# Mutating a minibinder against an Activator of Hsp90 ATPase homologue domain

The target is the Activator of Hsp90 ATPase homologue 1/2-like C-terminal domain-containing protein from a Chitinophagaceae bacterium.

Target sequence: MAKTIFQETEFENAPSSVLYDMFLSSEHHSNIRGGMPADIQPVEGSIWNINNGHLYGKVLKLVKDKLIVLSWRSGVTSTAEDLDMIVILRFVQNNNNTIVELTHTLIPDEQRYEIYFKNWNERYWAPWKNYINSLNQE

Starting binder sequence: MTFDEIVKELRKMIETKPPEEVLDFIEEAAKKRGFKDEEEVATIEAFALVASIHPYDKIYNEFFGKYRR

The two are predicted to dock like this:
Amino acid sequence: MAKTIFQETEFENAPSSVLYDMFLSSEHHSNIRGGMPADIQPVEGSIWNINNGHLYGKVLKLVKDKLIVLSWRSGVTSTAEDLDMIVILRFVQNNNNTIVELTHTLIPDEQRYEIYFKNWNERYWAPWKNYINSLNQE
Amino acid sequence: MTFDEIVKELRKMIETKPPEEVLDFIEEAAKKRGFKDEEEVATIEAFALVASIHPYDKIYNEFFGKYRR
Repeated sequence: MAKTIFQETEFENAPSSVLYDMFLSSEHHSNIRGGMPADIQPVEGSIWNINNGHLYGKVLKLVKDKLIVLSWRSGVTSTAEDLDMIVILRFVQNNNNTIVELTHTLIPDEQRYEIYFKNWNERYWAPWKNYINSLNQE
Repeated sequence: MTFDEIVKELRKMIETKPPEEVLDFIEEAAKKRGFKDEEEVATIEAFALVASIHPYDKIYNEFFGKYRR
């Protein structure tokens, strides 16, 4: 049975519009990922990739400031036999804060589930908060 | 059910229920409450897409294969 990652992260004093735009900006996304090259555009049907194909997929659906749906593959762990994974990001405004709800599903096994679960925390949520804080200090 | 409650239930169901039950839940929610804006519709369509893409084992597909198009 496929595995699904569920994570919810609250960003303090950050509007949903800012977080949505950052994720879909090549420059901001690259900064979140520690300077890795990022190519992502807010265009349905477009191809996105991080670090020259380390992560890649297609932008499947966008609702401005509220929803991003991507197909998602790892150039390191995904095989030709694997189905594309699906990533759903909902941006839920909560007063001055935003809750980002992640659903990352169609993960083929427990080993990849554990790797991706850790990576979302280490490679996205924590560094994204640090990046926002660095911008707010100036 | 609020929309956020529907989404929370769908998140549980895509991991624990067969695709047929996920799609039935979506249909019932549409009948009882409806989906009122672009975000709600797009979110539900994303979960329907997930339920429609089969990642389950071969036995499950063979049993429910007649319901897929």

All structures and effects described here were computed by a prediction model, and no binding was measured.

## 1. A42S + A46Y

The predicted effect of A42S + A46Y was negative, so the starting design remained the parent. In the binder's third helix, Ala42 had rested against target Lys61, and Ala46 against target Val69 and Ile88. The mutant could not be placed reliably. Tyrosine may have been too bulky for that hydrophobic patch, though the polar serine could also have contributed.

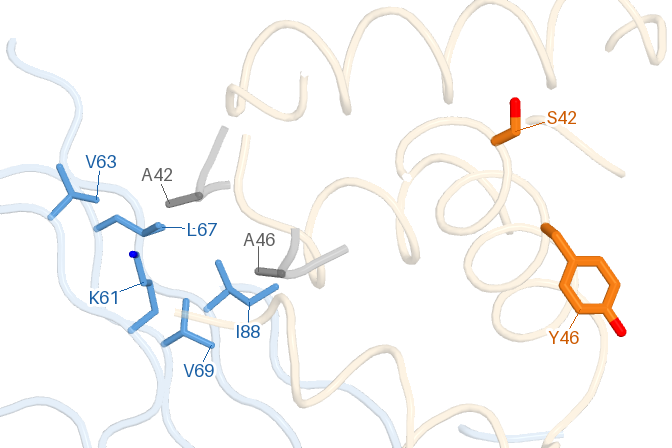
A42S + A46Y laid onto the parent's pose near target Lys61, Val69 and Ile88, with old side chains gray, new ones orange and target residues blue. The close-ups each come from a single predicted structure, whose polar contacts are dashed; only those that persist from model to model count as bonds in the text.

## 2. E15A + A42G

E15A + A42G had a positive predicted effect and became the parent. In the first helix, Ala15 kept the glutamate's contact with target Phe6 and added Thr4. Gly42 only grazed target Lys61, Val63 and Leu67.

The binder shifted: its Glu45 formed a salt bridge with target Lys61, and its Leu49 and Val50 reached target Leu60 and Ile88, respectively, while its Glu39 lost a salt bridge to target Arg90. Smaller side chains may have let the helices settle differently, but neither mutation was tested alone.

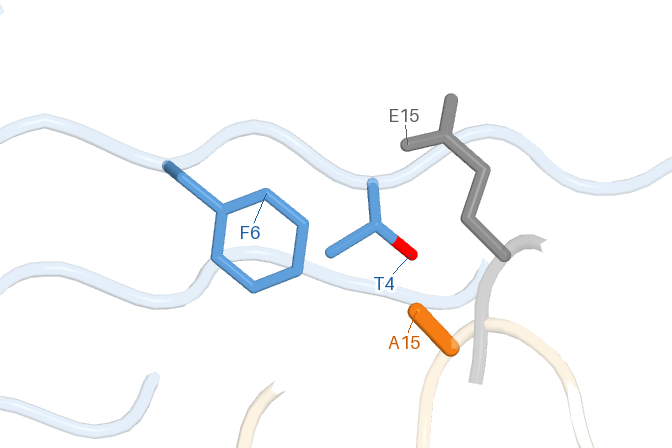
E15A beside target Thr4 and Phe6.

## 3. E39A + E45R

For E39A + E45R, the predicted effect was negative. In the third helix, shortening Glu39 kept the contact with target Lys66 but lost Val63. Arg45 replaced the salt bridge to target Lys61 with a close pairing of positive charges, and the binder moved. Repulsion was a plausible cause, although the two mutations were not separated.

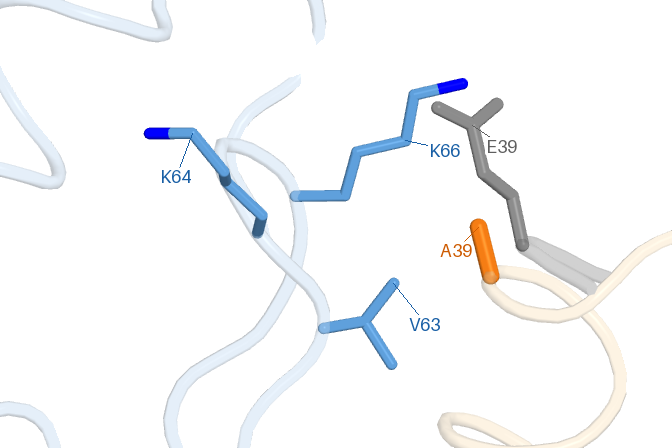
E39A near target Val63, Lys64 and Lys66.

## 4. I14V

I14V gave a negative predicted effect. Ile14, in the first helix, had lightly brushed target Ile88, Thr103 and Thr105, whereas the shorter valine only skimmed Thr4. As the pose changed, binder Leu49 and Val50 lost target Leu60 and Ile88. Even a loosely contacting side chain may have been filling useful space.

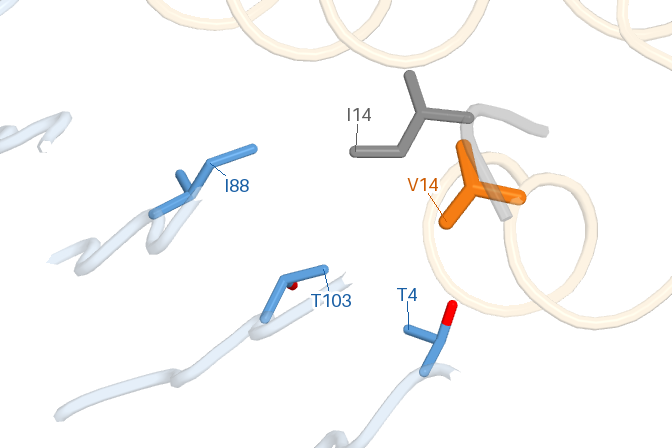
I14V with target Thr4, Ile88 and Thr103.

## 5. E45N

The predicted effect of E45N was negative. Binder Glu45 had paired with target Lys61, but the neutral, shorter asparagine found no lasting partner, and the binder shifted. Together with design 3, this suggested that the parent benefited from an acid able to reach that lysine.

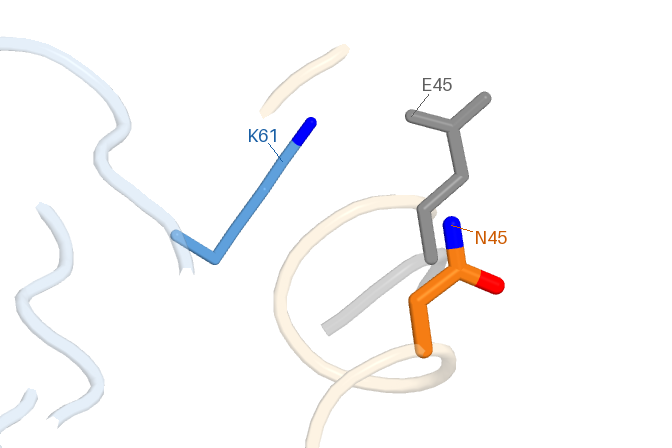
E45N near target Lys61.

## 6. I14H + D57F + K66H

I14H + D57F + K66H produced a strongly negative predicted effect. The modelled complex became too uncertain to interpret. Of the binder residues replaced, only Ile14 had approached the target consistently, near Ile88, Thr103 and Thr105. A polar ring may have fitted poorly there, but the third-helix mutations could also have disturbed the binder.

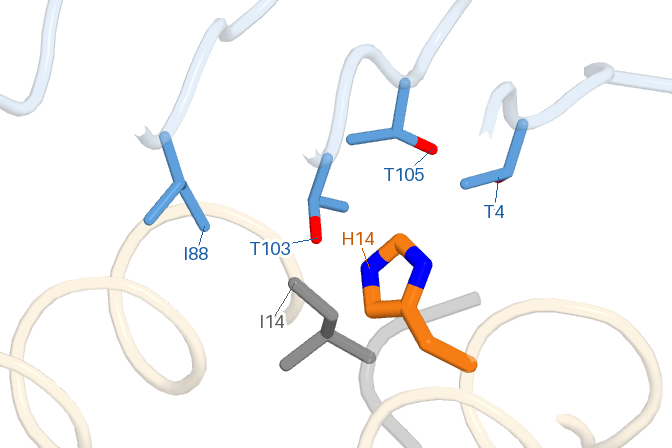
I14H with target Thr4, Ile88, Thr103 and Thr105.

## 7. A15Q + T43F

With A15Q + T43F, the predicted effect was strongly negative. Binder Ala15 had lain against target Thr4 and Phe6, and Thr43, in the third helix, had just reached target Val63 and Leu67. No dependable pose emerged. Both side chains grew, and the phenyl ring in particular may have lacked room.

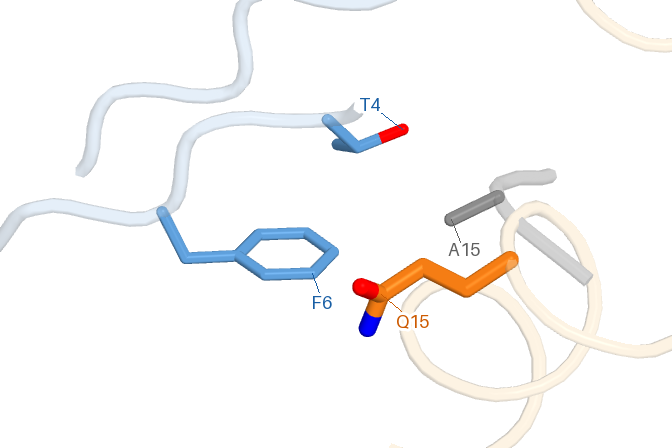
A15Q beside target Thr4 and Phe6.

## 8. R11V + L49E

R11V + L49E was strongly negative in its predicted effect. Arg11, in the first helix, had formed a salt bridge with target Glu8, hydrogen-bonded to Thr103 and the backbones of Gln7 and Leu102, and leaned on Phe6 and Glu101. A valine side chain can make none of those polar bonds. L49E also put a charge where the binder had met hydrophobic target Leu60. Either change might explain why the mutant had no reliable placement.

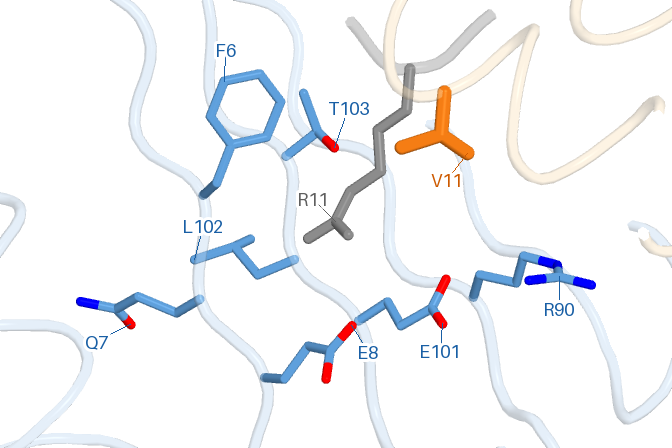
R11V among target Phe6, Gln7, Glu8, Glu101, Leu102 and Thr103.

## 9. K8R + A15E + K31E

The combination K8R + A15E + K31E had a negative predicted effect. In the first helix, Arg8 did not keep the lysine's salt bridge to target Glu101, despite carrying the same charge. Glu15 hydrogen-bonded to target Thr4 but left Phe6, while second-helix position 31 stayed off the interface. In the altered pose, binder Arg11 also lost its bond to the backbone of target Leu102. The new hydrogen bonds apparently did not repay these losses.

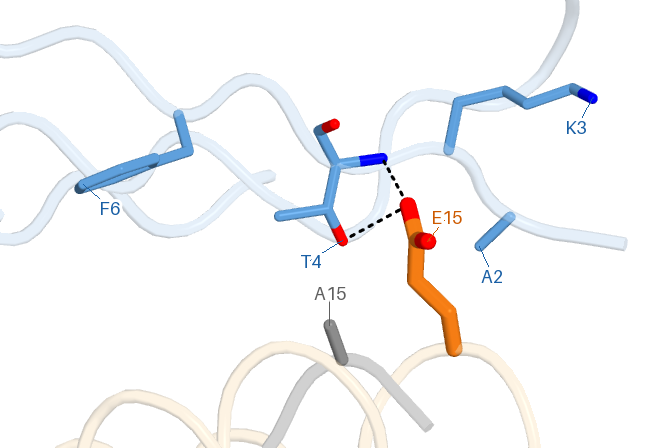
A15E near target Ala2, Lys3, Thr4 and Phe6.

## 10. R11A + F47Y

A strongly negative predicted effect followed R11A + F47Y. Alanine removed the binder arginine's network around target Glu8 and Thr103, and tyrosine added a hydroxyl to the third-helix ring that had rested on target Ile88. The pose was unresolved. Losing Arg11 was the likelier cause, though a polar group beside isoleucine might also have been costly.

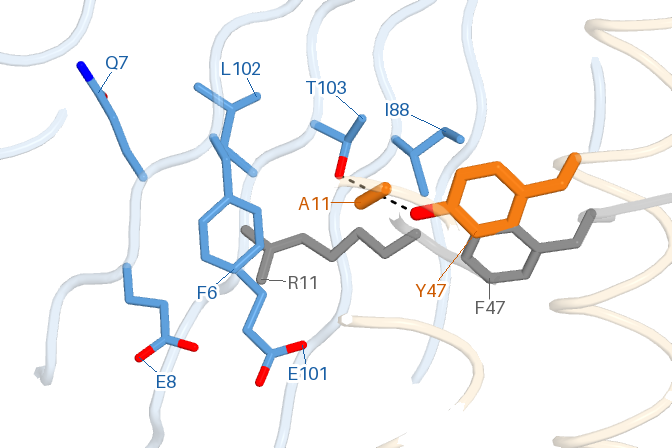
R11A + F47Y with target Phe6, Glu8, Ile88, Glu101 and Thr103.

## 11. D4W + R11L

D4W + R11L also came out with a strongly negative predicted effect. Asp4, early in the first helix, had formed a salt bridge with target Arg90, although it sat near the like-charged Glu101. The mutant gave up both that bridge and Arg11's polar bonds, and could not be positioned with confidence. Hydrophobic bulk seemed a poor substitute on this charged part of the target.

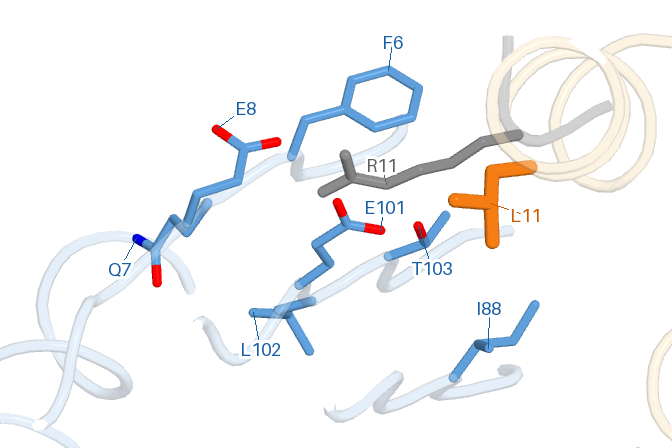
R11L laid onto the parent's pose near target Phe6, Glu8, Glu101 and Thr103.

## 12. E39Y

For E39Y, the predicted effect was negative. Binder Tyr39 kept the glutamate's contact with target Lys66 and gained a hydrogen bond to Arg90, but lost Val63, and the binder moved. Removing a negative charge near two basic target residues may have cost more than the hydrogen bond supplied.

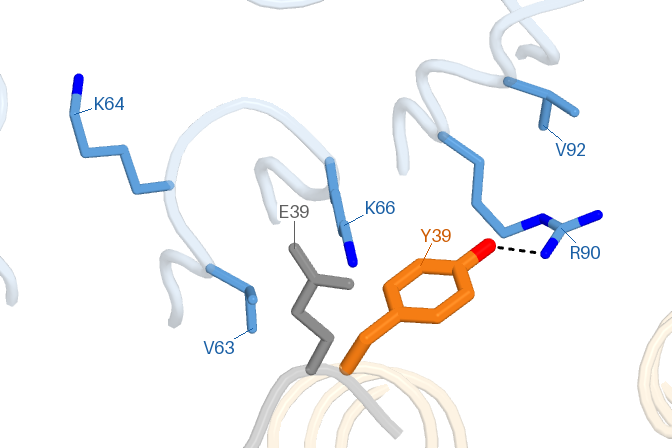
E39Y near target Val63, Lys66, Arg90 and Val92.

## 13. G42A + Y56F

The predicted effect of G42A + Y56F was negative. The restored binder Ala42 pressed on target Lys61, which glycine had only grazed, and binder Glu45 lost its salt bridge to that lysine as the pose changed. Position 56 made no stable contact before or after. This hinted that glycine left useful room, although Y56F could not be excluded.

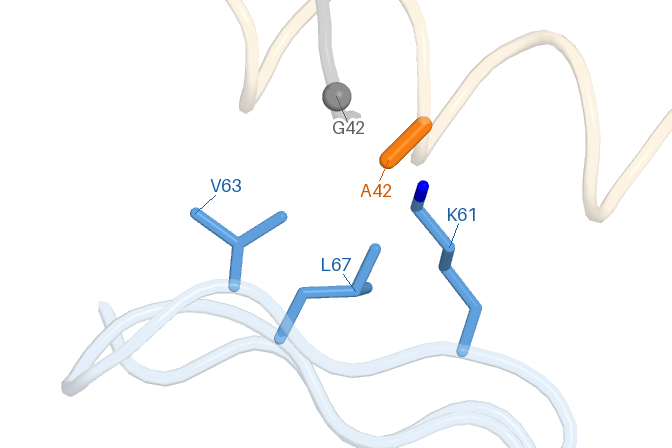
G42A near target Lys61, Val63 and Leu67.

## 14. R11P + E45D

R11P + E45D had a strongly negative predicted effect. Proline removed Arg11's bonds to the target and probably strained the first helix. Aspartate kept the charge at binder position 45 but shortened its reach toward target Lys61. As with every other replacement of Arg11, no trustworthy pose was found.

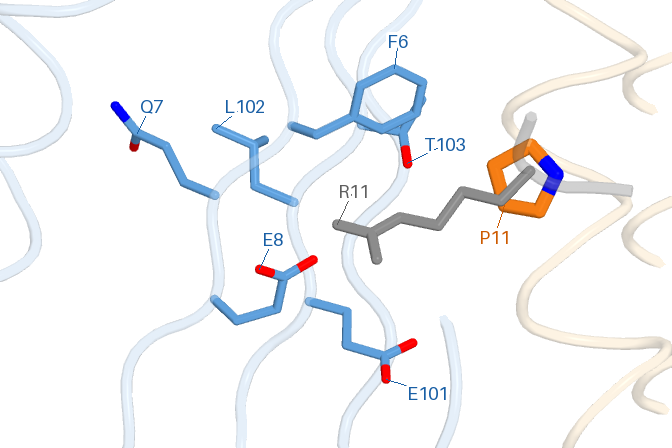
R11P laid onto the parent's pose near target Phe6, Glu8, Leu102 and Thr103.

## 15. P55L

The predicted effect of P55L was strongly positive, and this design became the parent. Neither proline nor leucine at this third-helix position contacted the target consistently. The binder shifted, bringing its Ile14, Glu38 and Ala46 against target Thr105, Val63 and Val69, respectively, while losing contacts through Ala15, Leu49 and Val50.

Similar shifts had accompanied negative effects, so the contacts did not explain the gain. Proline lacks the backbone hydrogen that helices use for bonding, and leucine may have steadied the helix.

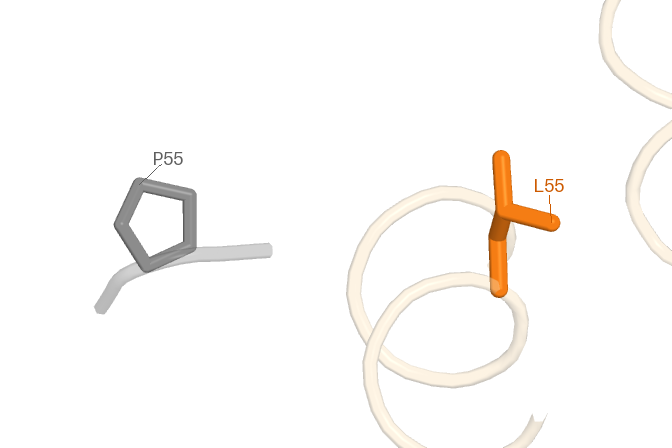
P55L with the old binder laid onto the new pose, and no target residue close enough to draw.

## 16. K12R + A29V + F63N

K12R + A29V + F63N gave a positive predicted effect and was carried forward. In the first helix, Arg12 only skimmed target Phe6, as lysine had. Positions 29 and 63, in the second and third helices, remained off the interface. The contacts offered no explanation, and any benefit may have arisen within the binder.

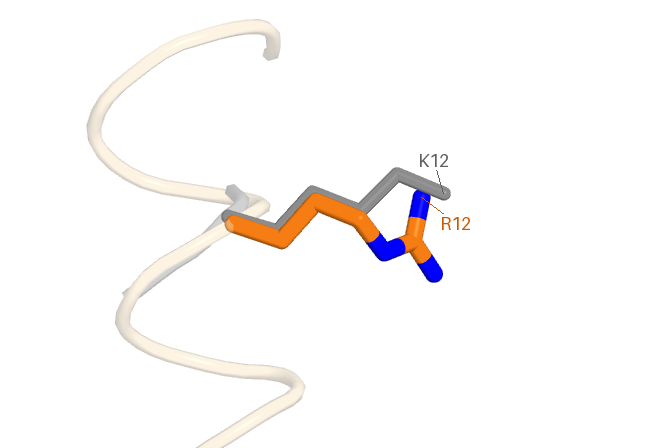
K12R, with no target residue close enough to draw.

## 17. A48R + H54R

With A48R + H54R, the predicted effect was positive, giving a new parent. Both mutations lay in the third helix, where position 48 had no regular target partner before or after. His54 had only brushed target Leu106, whereas Arg54 settled against it. Arginine's long hydrocarbon stem may have suited the leucine, though its contribution was not isolated.

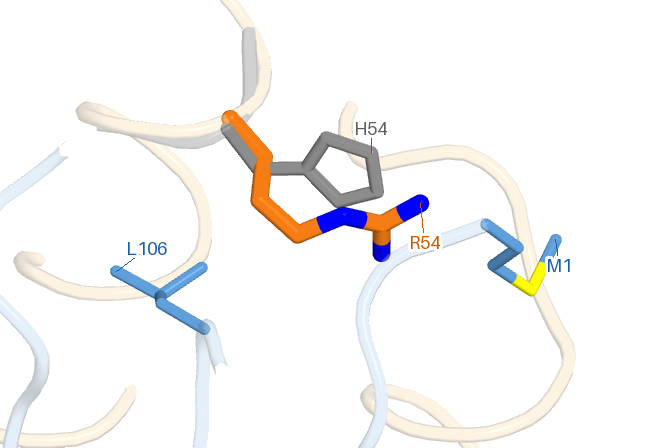
H54R near target Met1 and Leu106.

## 18. E39I + A46L

The predicted effect of E39I + A46L was strongly negative. In this parent, Glu39 formed salt bridges with target Lys66 and Arg90, which isoleucine could not replace. Leucine added bulk where binder Ala46 had fitted against target Val69 and Ile88. The placement became unreliable, as in design 1, again suggesting little room at position 46.

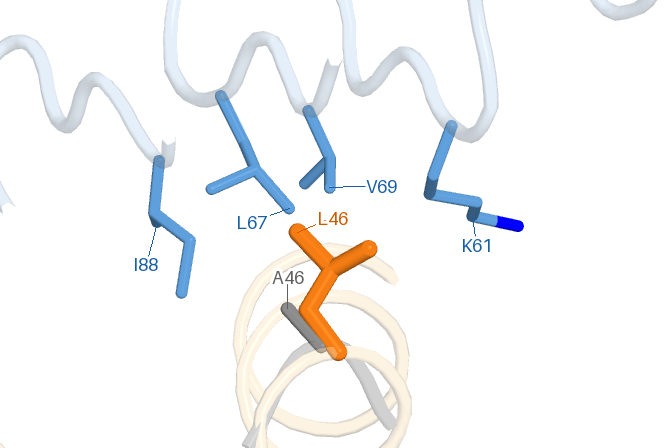
A46L laid onto the parent's pose near target Lys61, Leu67, Val69 and Ile88.

## 19. A15I + E39W + R54M

A15I + E39W + R54M had an essentially neutral predicted effect and was not kept. Binder Ile15 held target Phe6 and added Thr4, while Met54 preserved the contact with target Leu106. Trp39 gave up the glutamate's salt bridges but lay against target Lys66, Arg90 and Val92 and hydrogen-bonded to the Lys66 backbone. Binder Thr43 gained a hydrogen bond to target Arg90, while binder Asp4 lost its salt bridge there. Gains and losses may have cancelled.

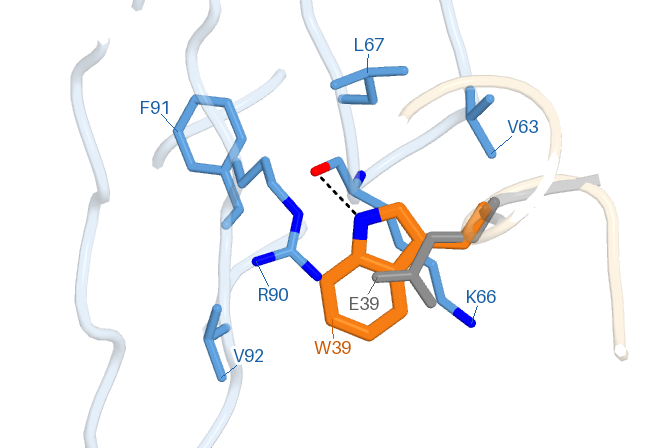
E39W near target Lys66, Arg90 and Val92.

## What the predictions favor

Design 17 was the best overall, with a confidently modelled interface and a strongly positive predicted effect relative to the start. It carried K12R + E15A + A29V + A42G + A48R + H54R + P55L + F63N.

Final binder sequence: MTFDEIVKELRRMIATKPPEEVLDFIEEVAKKRGFKDEEEVGTIEAFRLVASIRLYDKIYNENFGKYRR

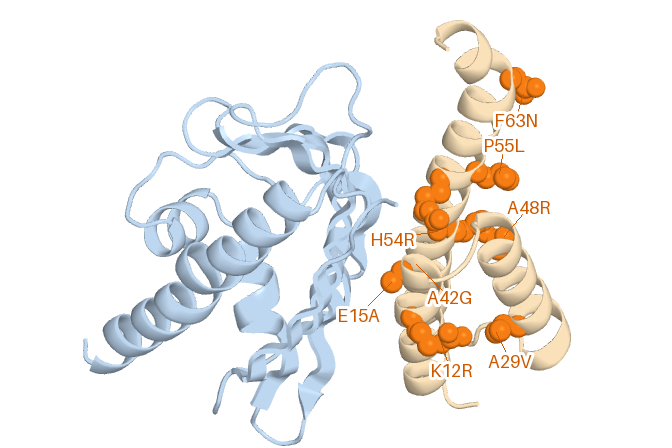
The final complex, with the target pale blue, the binder pale orange and side chains that differ from the start as orange spheres.

On the binder's first helix, the predictions favored Arg11, which paired with target Glu8 and Glu101 and bonded to the Leu102 backbone. Every design lacking it fared far worse, although each carried another mutation. Nearby, the best design kept Asp4 and Val7 against target Arg90, Ile14 against Thr105, and Ala15 against Phe6, where isoleucine also seemed tolerated.

The third helix covered the target's hydrophobic strands: binder Ala46 met Val69 and Ile88, Phe47 met Ile88, and Val50 and Ile53 met Ile86. Target Leu106 accepted a long side chain at binder position 54, either arginine or methionine. Glutamate suited position 39, facing target Lys66 and Arg90, with tryptophan a possible alternative. Glutamate was also preferred at 45, although its bridge to target Lys61 was not among the final contacts.

The predictions thus favored matched charges around a close hydrophobic fit, with glycine at binder position 42 and helix-friendly leucine rather than proline at 55. They argued against replacing Arg11, shortening Ile14, adding bulk at 43 or 46, or pointing a positive charge at target Lys61.